# Designing a minibinder against a Streptomyces DEAD/DEAH box helicase

The target is a DEAD/DEAH box helicase family protein from Streptomyces.

Target sequence: MVLACGTGKTLIALRAAEALDTRLLLVWCRSRDLIGQWAQAARADGRREPLMAVSSLEAHKHPVLAEAEASSTGSGEYLAYWLAQRAKKNEPATVFVTLDSLLRIEEIQHSVFPAAVFDLAFADEAHRTAGG

Starting binder: HSHFALMQRYFHKLFPVGVIFLDDGEINVEEIRPLHEKKKKIRAEFLKTDDPEKKKELMKQMMEVAEEVAKIQ

A model of the two together, with the target as the first chain:
């Protein structure tokens, strides 16, 4: 029971980010389902900043993301531009990515500096067992 | 081997941001706070300057802070 409480872990992480006065937060999730859960938890905790999911999913077709008023993009170039604008204006934002999407962000950072703009990152369920 | 080990190794070298791995349990907020504040100051300078050589230096400094955060966690 204690090990299954993802909601508690998510809340603790969001509260830690708040205690650190984090403006630009990156959340690295193992799966797209976790992105939805994180977005929902962020709104339930009263956070009002823009939420961006890096995914090929269209946010309006994903009920959890739509309810959380989260946007989505599959474009690393758009993400880089979007982040740069928010960083220049010192405006808050939270970005959710999967492992595969993290590699896409890395591919574009050489032409744009979006990764440098995040204050803090969490990695959730990033490990996996060997063998299968 | 595991994607976790590979990402932990590469993330701190390629992403100048402190990463907290939630699967490890506790979050050491008070130990991280000084590094977090230091990174925010470096980032502010990074965003202000247009000098490419200064930006490279500031990026290196932010990556060093990220490595320090990893040592705490």
């Amino acid at each position: 029971m204690v090990l299954a409480c993802g909601t508690g872990k998510t809340l603790i992480a969001l509260r830690a980010a708040e205690a650190l006065d984090t403006r630009l937060l990156l959340v690295w999730c193992r799966s797209r389902d976790l992105i939805g859960q994180w977005a929902q938890a962020a709104r339930a905790d009263g956070r009002r900043e823009p939420l961006m999911a890096v995914s090929s999913l269209e946010a309006h077709k994903h009920p959890v993301l739509a309810e959380a008023e989260a946007s989505s993009t599959g474009s690393g170039e758009y993400l880089a531009y979007w982040l740069a604008q928010r960083a220049k204006k010192n405006e808050p934002a939270t970005v959710f990515v999967t492992l595969d999407s993290l590699l896409r962000i890395e591919e574009i950072q050489h032409s744009v500096f979006p990764a440098a703009v995040f204050d803090l990152a969490f990695a959730d369920e990033a490990h996996r067992t060997a063998g299968g | 081997h595991s994607h976790f080990a590979l990402m932990q190794r590469y993330f701190h070298k390629l992403f100048p941001v402190g990463v907290i791995f939630l699967d490890d349990g506790e979050i050491n907020v008070e130990e991280i706070r000084p590094l977090h504040e230091k990174k925010k100051k470096i980032r502010a300078e990074f965003l202000k300057t247009d000098d490419p050589e200064k930006k490279k230096e500031l990026m290196k400094q932010m990556m060093e802070v990220a490595e320090e955060v990893a040592k705490i966690q």

Every structure and binding outcome here comes from prediction, and none from measurement.

## The helices and the central loop

Binder R43, in the second helix, forms a salt bridge with target D119 and hydrogen-bonds to the backbone of V117, while binder M62, in the third, grazes target A116. Is R43L+M62P predicted to be the better binder?

No, it is predicted to be worse, so the starting design remains the current lead. Leucine still touches target V117 but cannot make the polar bonds, and P62 loses contact. Proline may also strain the helix, so either change could be responsible.

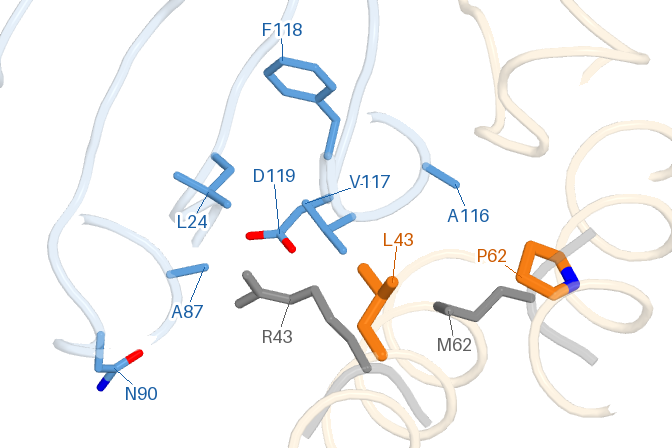
R43L+M62P near target A116, V117 and D119, with old side chains gray, new ones orange and target residues blue. Here and below, any dashes link polar atoms that lie close in one sampled model; the text follows the consensus of the predictions, so the two can differ.

In the binder's loop, P16 rests on target A115 and A116, and D23 pairs with target K9 but lies near the like-charged D124. Should we expect P16L+D23P to engage the target more strongly?

No, about as strongly, and the lead stands. The binder shifts, L16 finds no lasting partner and P23 only brushes target K9. A new salt bridge from binder K13 to target E106 may offset the losses.

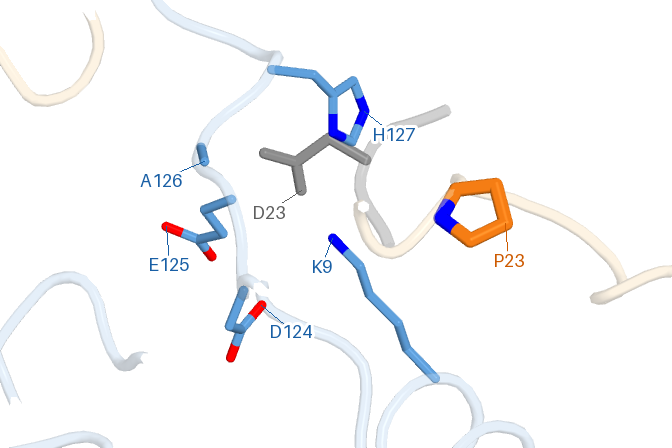
D23P near target K9, D124 and E125.

Binder M7, in the first helix, lies against target W28 and L99, and P16 against target A115 and A116. True or false: M7L+P16V would outperform the current lead in the prediction.

True, and it becomes the lead. L7 keeps target L99, V16 keeps A116, and binder V19 gains A123. Compact hydrophobic side chains may settle better here, though we cannot credit either change alone.

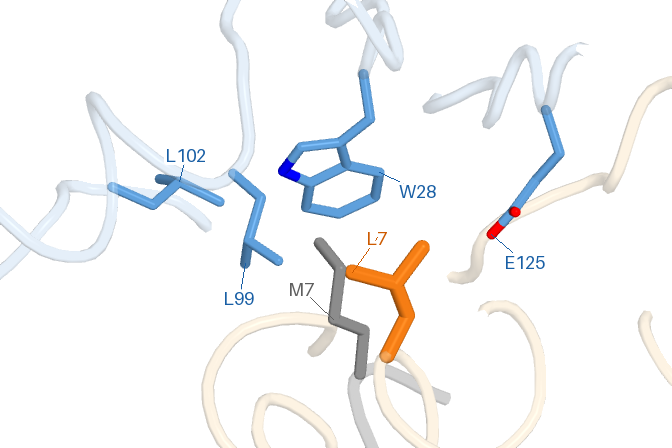
M7L beside target W28, L99 and L102.

Binder V17 touches target F118, L120 and A121. Binder I20 touches target F122 and pairs its backbone with A121 and A123, as neighboring strands do in a sheet. How does predicted binding shift, if at all, with V17G+I20L?

It shifts downward, and we keep the lead. L20 preserves the pairing, but G17 gives up most contact and binder V19 leaves target A123. Flexible glycine and the loss of strand-favoring isoleucine could both loosen this segment.

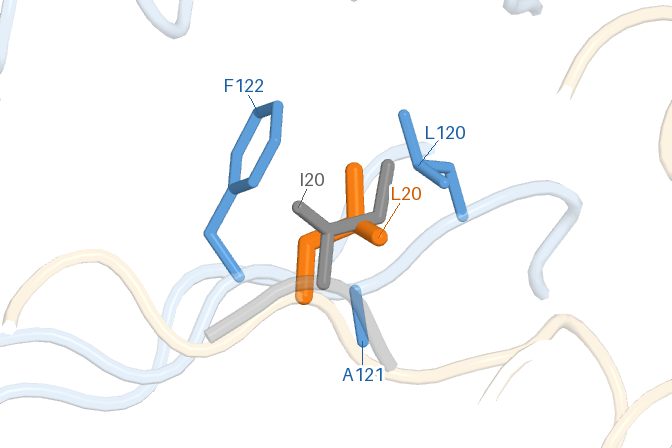
I20L against target L120, A121 and F122.

Further along, binder L22 nestles among target A13, W38, F122 and D124, while D23 now has no regular partner. Does L22W+D23Y give a better predicted binder?

No, a worse one, which is set aside. W22 reaches target K9 and T10 but loses F122, and Y23 meets A126 and R128. Tryptophan may be too bulky for the hollow, although tyrosine could share the blame.

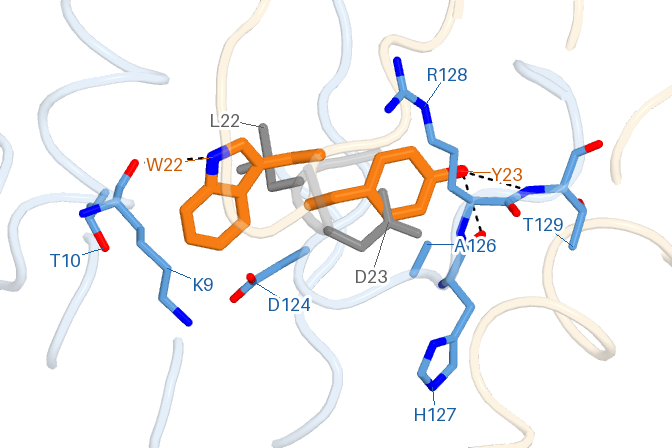
L22W+D23Y near target K9, T10, D124, A126 and R128.

Binder F4, early in the first helix, leans on target E125, and V17 on target F118, L120 and A121. Will F4N+V17R grip more strongly in the model?

No, about as strongly, so the lead is unchanged. N4 scarcely reaches target E125 and R17 has no stable contact. Neither original side chain seems essential, perhaps because binder L14, V19 and H36 pick up contacts.

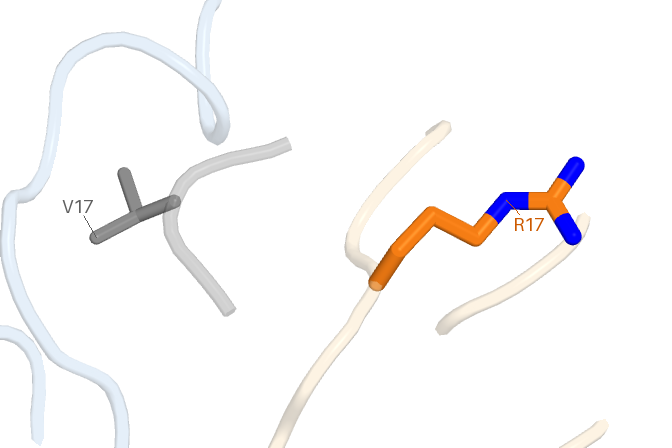
V17R with the old binder overlaid on the new pose, and no target residue near enough to draw.

## The first helix and the face of the second

Binder Y10 touches target L103 and hydrogen-bonds to E107. Binder K40, in the second helix, bonds to the backbone of target L20 and D21. True or false: Y10I+K40P is predicted to beat the lead.

True, and both changes carry forward. I10 meets target L102, binder L6 and L14 gain L99 and I105, and binder R9 pairs with target E106. Since P40 forfeits lysine's bonds, a closer fit of the first helix is the likelier explanation.

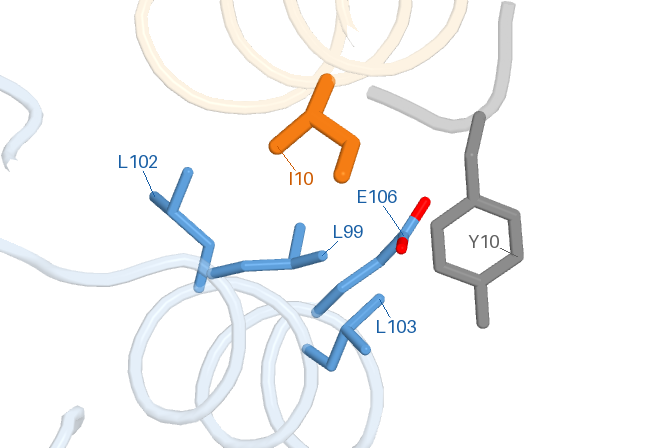
Y10I near target L99, L102, L103 and E106, with the old binder overlaid.

Binder K13 forms a salt bridge with target E106. Just past the first helix, binder F15 sits among target L26, L102, F113 and F118. Which way, if any, does K13R+F15K move predicted binding?

Sharply downward, so the lead stays. R13 keeps the bridge, but K15 leaves the hydrophobic cluster and binder F11 loses target L26 and A121. A charged side chain probably suits that oily patch poorly.

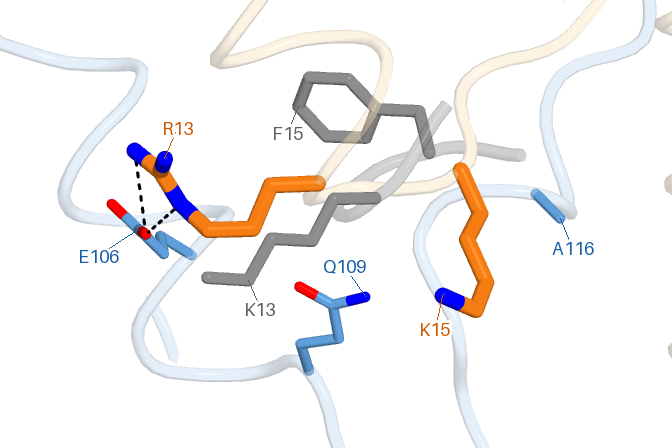
K13R+F15K near target E106, Q109 and A116, with the old binder overlaid.

In this lead, binder F4 has no consistent partner, and F46, in the second helix, just reaches target A115. Is F4L+F46S predicted to be better?

No, far worse, and it is dropped. L4 finds target H127, S46 makes no lasting contact, and binder R9 loses target E106. These contacts hardly explain so large a fall; the ring at 46 may support the binder's own fold.

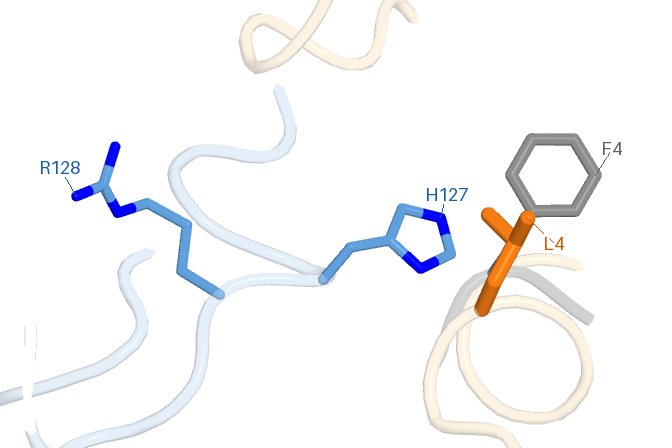
F4L beside target H127 and R128.

Binder L14 lies against target I105, E106 and Q109, while I20 pairs with the target strand at A121 and A123. Is L14K+I20M expected to engage more strongly?

No, much less strongly, and the lead holds. M20 maintains the pairing. K14 bridges to target E106, but binder R9 and K13 both lose their bridges to it. Lysine seems to trade a hydrophobic contact for competition over an already occupied acid, though methionine may contribute.

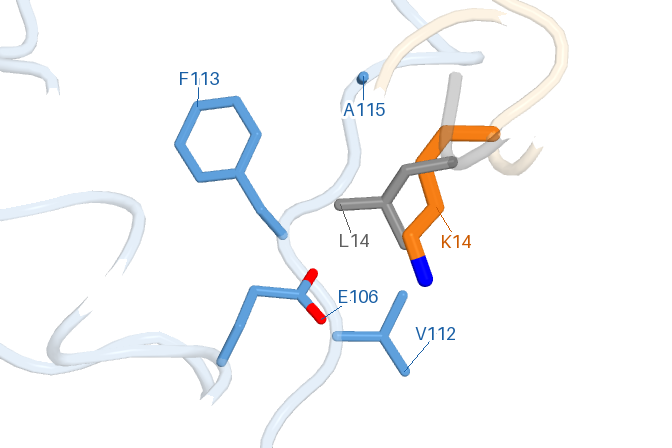
L14K near target E106, V112 and F113, with the old binder overlaid.

In the second helix, binder K39 hydrogen-bonds to the backbone of target F118, and F46 skims A115. True or false: K39E+F46I would outperform the lead in the model.

False, it falls far short and is discarded. The predicted pose is too uncertain for us to read contacts from it. Glutamate might be repelled by target D119, and position 46 again loses its ring, but both explanations are tentative.

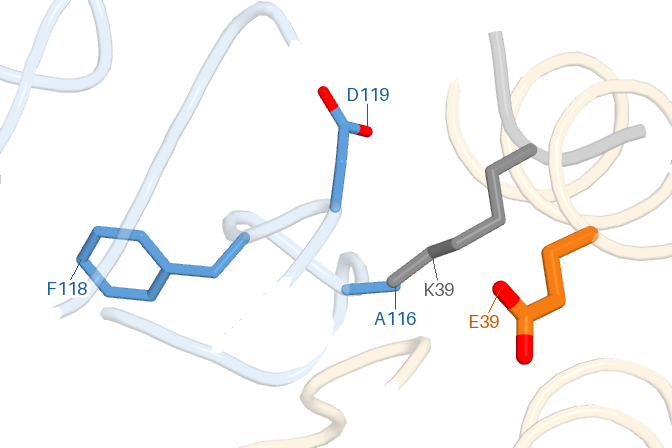
K39E near target A116, F118 and D119.

Binder L7 now touches target W28, and V16 touches target A116. What happens to predicted binding with L7M+V16I?

It drops steeply, and the lead is retained. The binder repositions: M7 meets target L99, I16 loses contact, and binder F11 leaves target L26 and L102. Methionine was present at the start, so the larger residue at 16 may be what unsettles this fit.

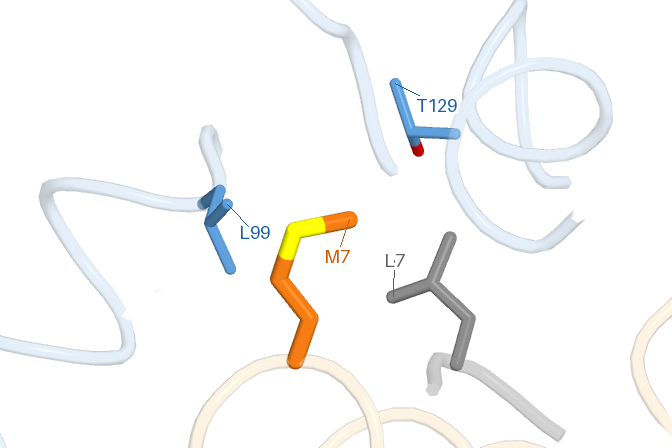
L7M near target L99 and T129, with the old binder overlaid.

Take the same binder positions, L7 on target W28 and V16 on target A116. Is L7G+V16A the better predicted binder?

No, it is worse, and we keep the lead. Binder A16 still touches target A116, but G7 hardly reaches W28 or L99, and binder L6 loses L99. Glycine likely removes useful hydrophobic surface and weakens the helix.

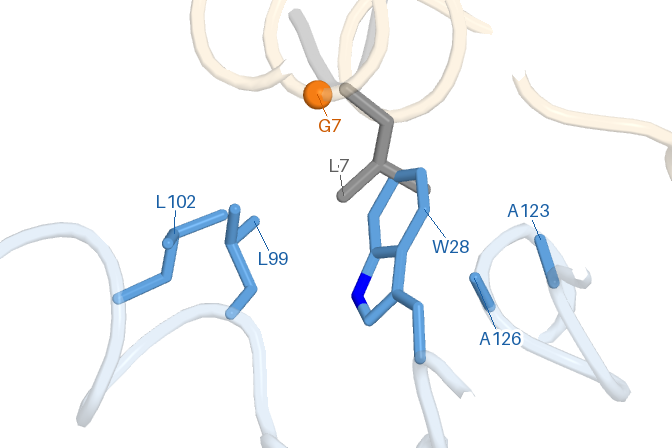
L7G near target W28, L99 and L102.

## The contacts around target A115 to D119

Binder F15 occupies the cluster of target L26, L102, F113 and F118. Binder R43 bonds to the backbone of target A116 and V117 and pairs with D119. Should F15M+R43H bind more strongly in the prediction?

No, far less strongly, leaving the lead in place. M15 only brushes target F118, and H43 rests on A115 without arginine's polar bonds. The loss at 43 echoes the R43L design, but the two changes cannot be separated.

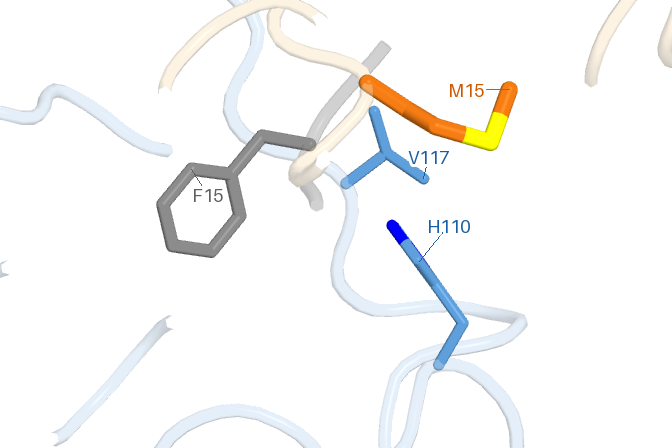
F15M near target H110 and V117, with the old binder overlaid.

Binder F15 sits in that same cluster, while P40 lightly contacts target R23 and D119. True or false: F15G+P40K is predicted to outperform the lead.

True, and it takes over as lead. G15 makes a backbone hydrogen bond with target A116, binder V16 takes up target L26, and K40 regains the backbone of target L20 and D21. Glycine may allow a turn that lysine and methionine do not, while removing P40 probably relieves the second helix. Either could drive the gain.

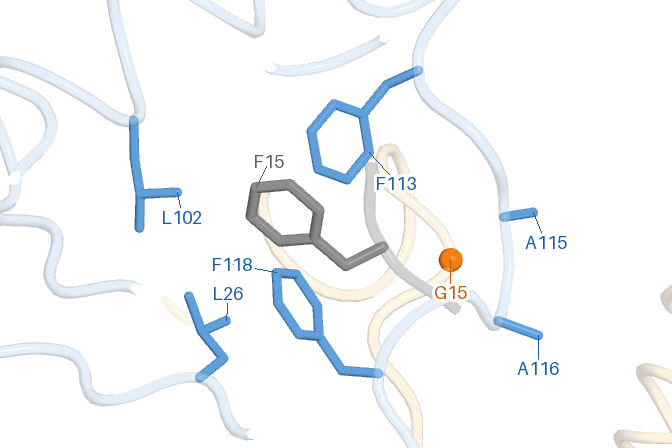
F15G among target L26, L102, F113, A116 and F118.

In the new lead, binder F4 touches target H127 and V17 has no persistent contact. How does predicted binding respond to F4R+V17P?

It falls a long way, so the lead stays. R4 loses contact. P17 meets target F118, D119 and L120, but binder G15 loses its bond to target A116. Proline's rigid backbone may distort the turn.

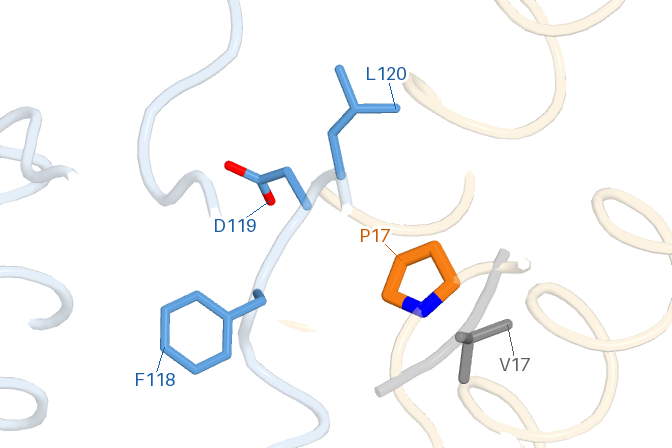
V17P against target F118, D119 and L120.

Binder F4 touches target H127, and F46 now lies on target A115 and A116. Is F4R+F46Y predicted to be better?

No, comparable, and the lead is kept. R4 again loses contact, while Y46 preserves both alanine contacts, suggesting that either aromatic ring serves. With F4R tolerated here, V17P looks like the main cause of the previous drop.

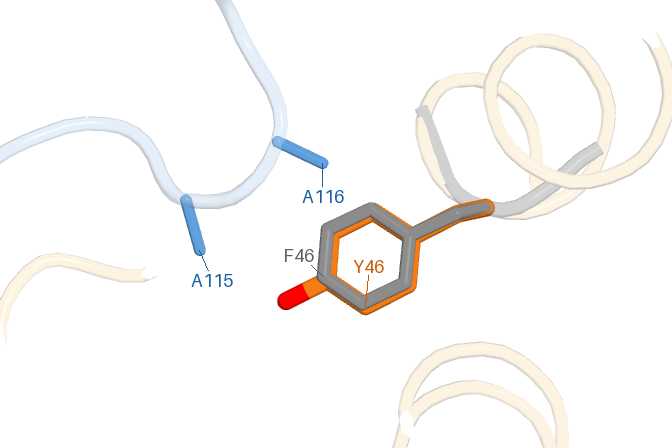
F46Y beside target A115 and A116.

## The charged edges of the interface

Near the binder's N-terminus, S2 grazes target A126, and in the first helix K13 bridges to target E106. Will S2D+K13I engage more strongly in the model?

No, far less strongly, and it is not carried forward. D2 has no lasting partner, and I13 touches target L102, E106 and F113 as the binder shifts and its L7 leaves target W28. The lost salt bridge may have helped hold the helix in register.

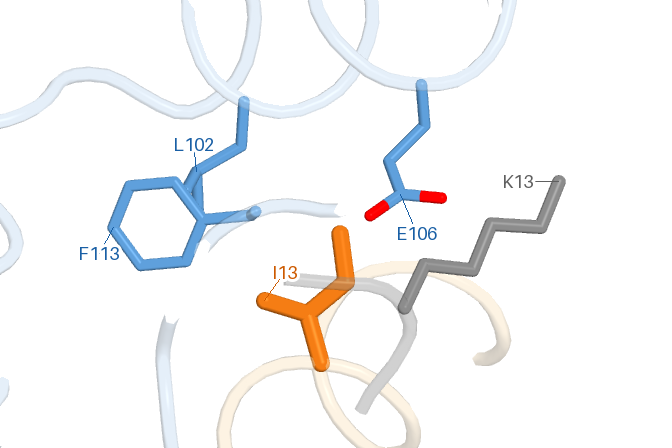
K13I near target L102, E106 and F113, with the old binder overlaid.

In the second helix, binder E37 sits near the like-charged target D21, and K39 only skims target D119. True or false: E37N+K39Y would beat the lead in predicted binding.

False, they tie, and the lead stands. N37 removes the like-charge pairing, and Y39 lies on target D119 and bonds to the backbone of F118. These apparent gains bring no net benefit, perhaps because both positions are peripheral.

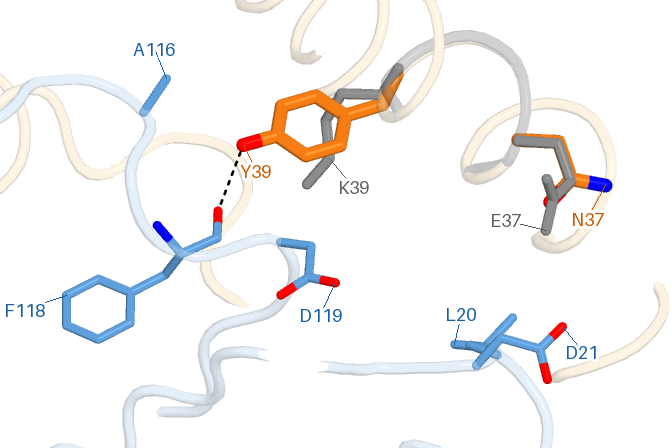
E37N+K39Y near target D21, F118 and D119.

## What the target asks of a binder

The best design carries M7L+Y10I+F15G+P16V, with K40 restored. It is predicted to bind far better than the start, with a confidently modelled interface.

Final binder: HSHFALLQRIFHKLGVVGVIFLDDGEINVEEIRPLHEKKKKIRAEFLKTDDPEKKKELMKQMMEVAEEVAKIQ

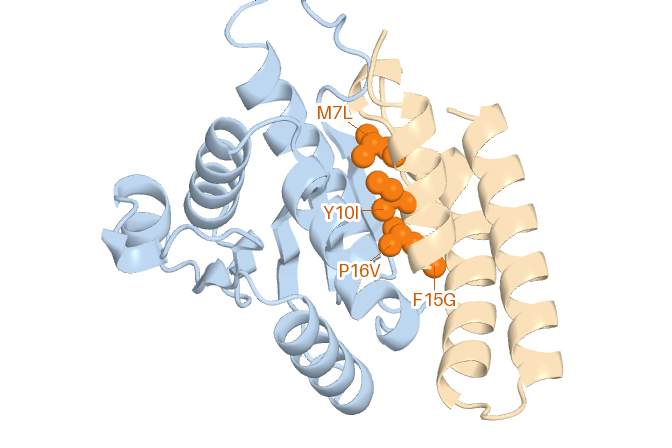
The final complex, with the target pale blue, the binder pale orange and side chains that differ from the start as orange spheres.

The predictions favor a hydrophobic first helix, with binder L7, I10, F11 and L14 covering target W28, L102, L103, I105 and F113, and positive residues at binder 9 and 13 facing target E106. After it, they favor glycine at 15, bonded to target A116, and valine at 16 against target L26. Binder I20 and L22 pair with the target strand at A121 to A123, with leucine fitting the hollow by target W38.

In the second helix, they favor binder V29 and I32 on target L20, K40 and R43 reaching target backbone, and an aromatic ring at 46. Binder positions 4, 37 and 39 appear more forgiving.

Most changes were tested only in pairs, so the cautions are provisional. The predictions argue against glycine at binder 7, charge at 14, lysine or methionine at 15, glycine or proline at 17, tryptophan at 22 and glutamate at 39, and against giving up the positive charge at 13 or 43.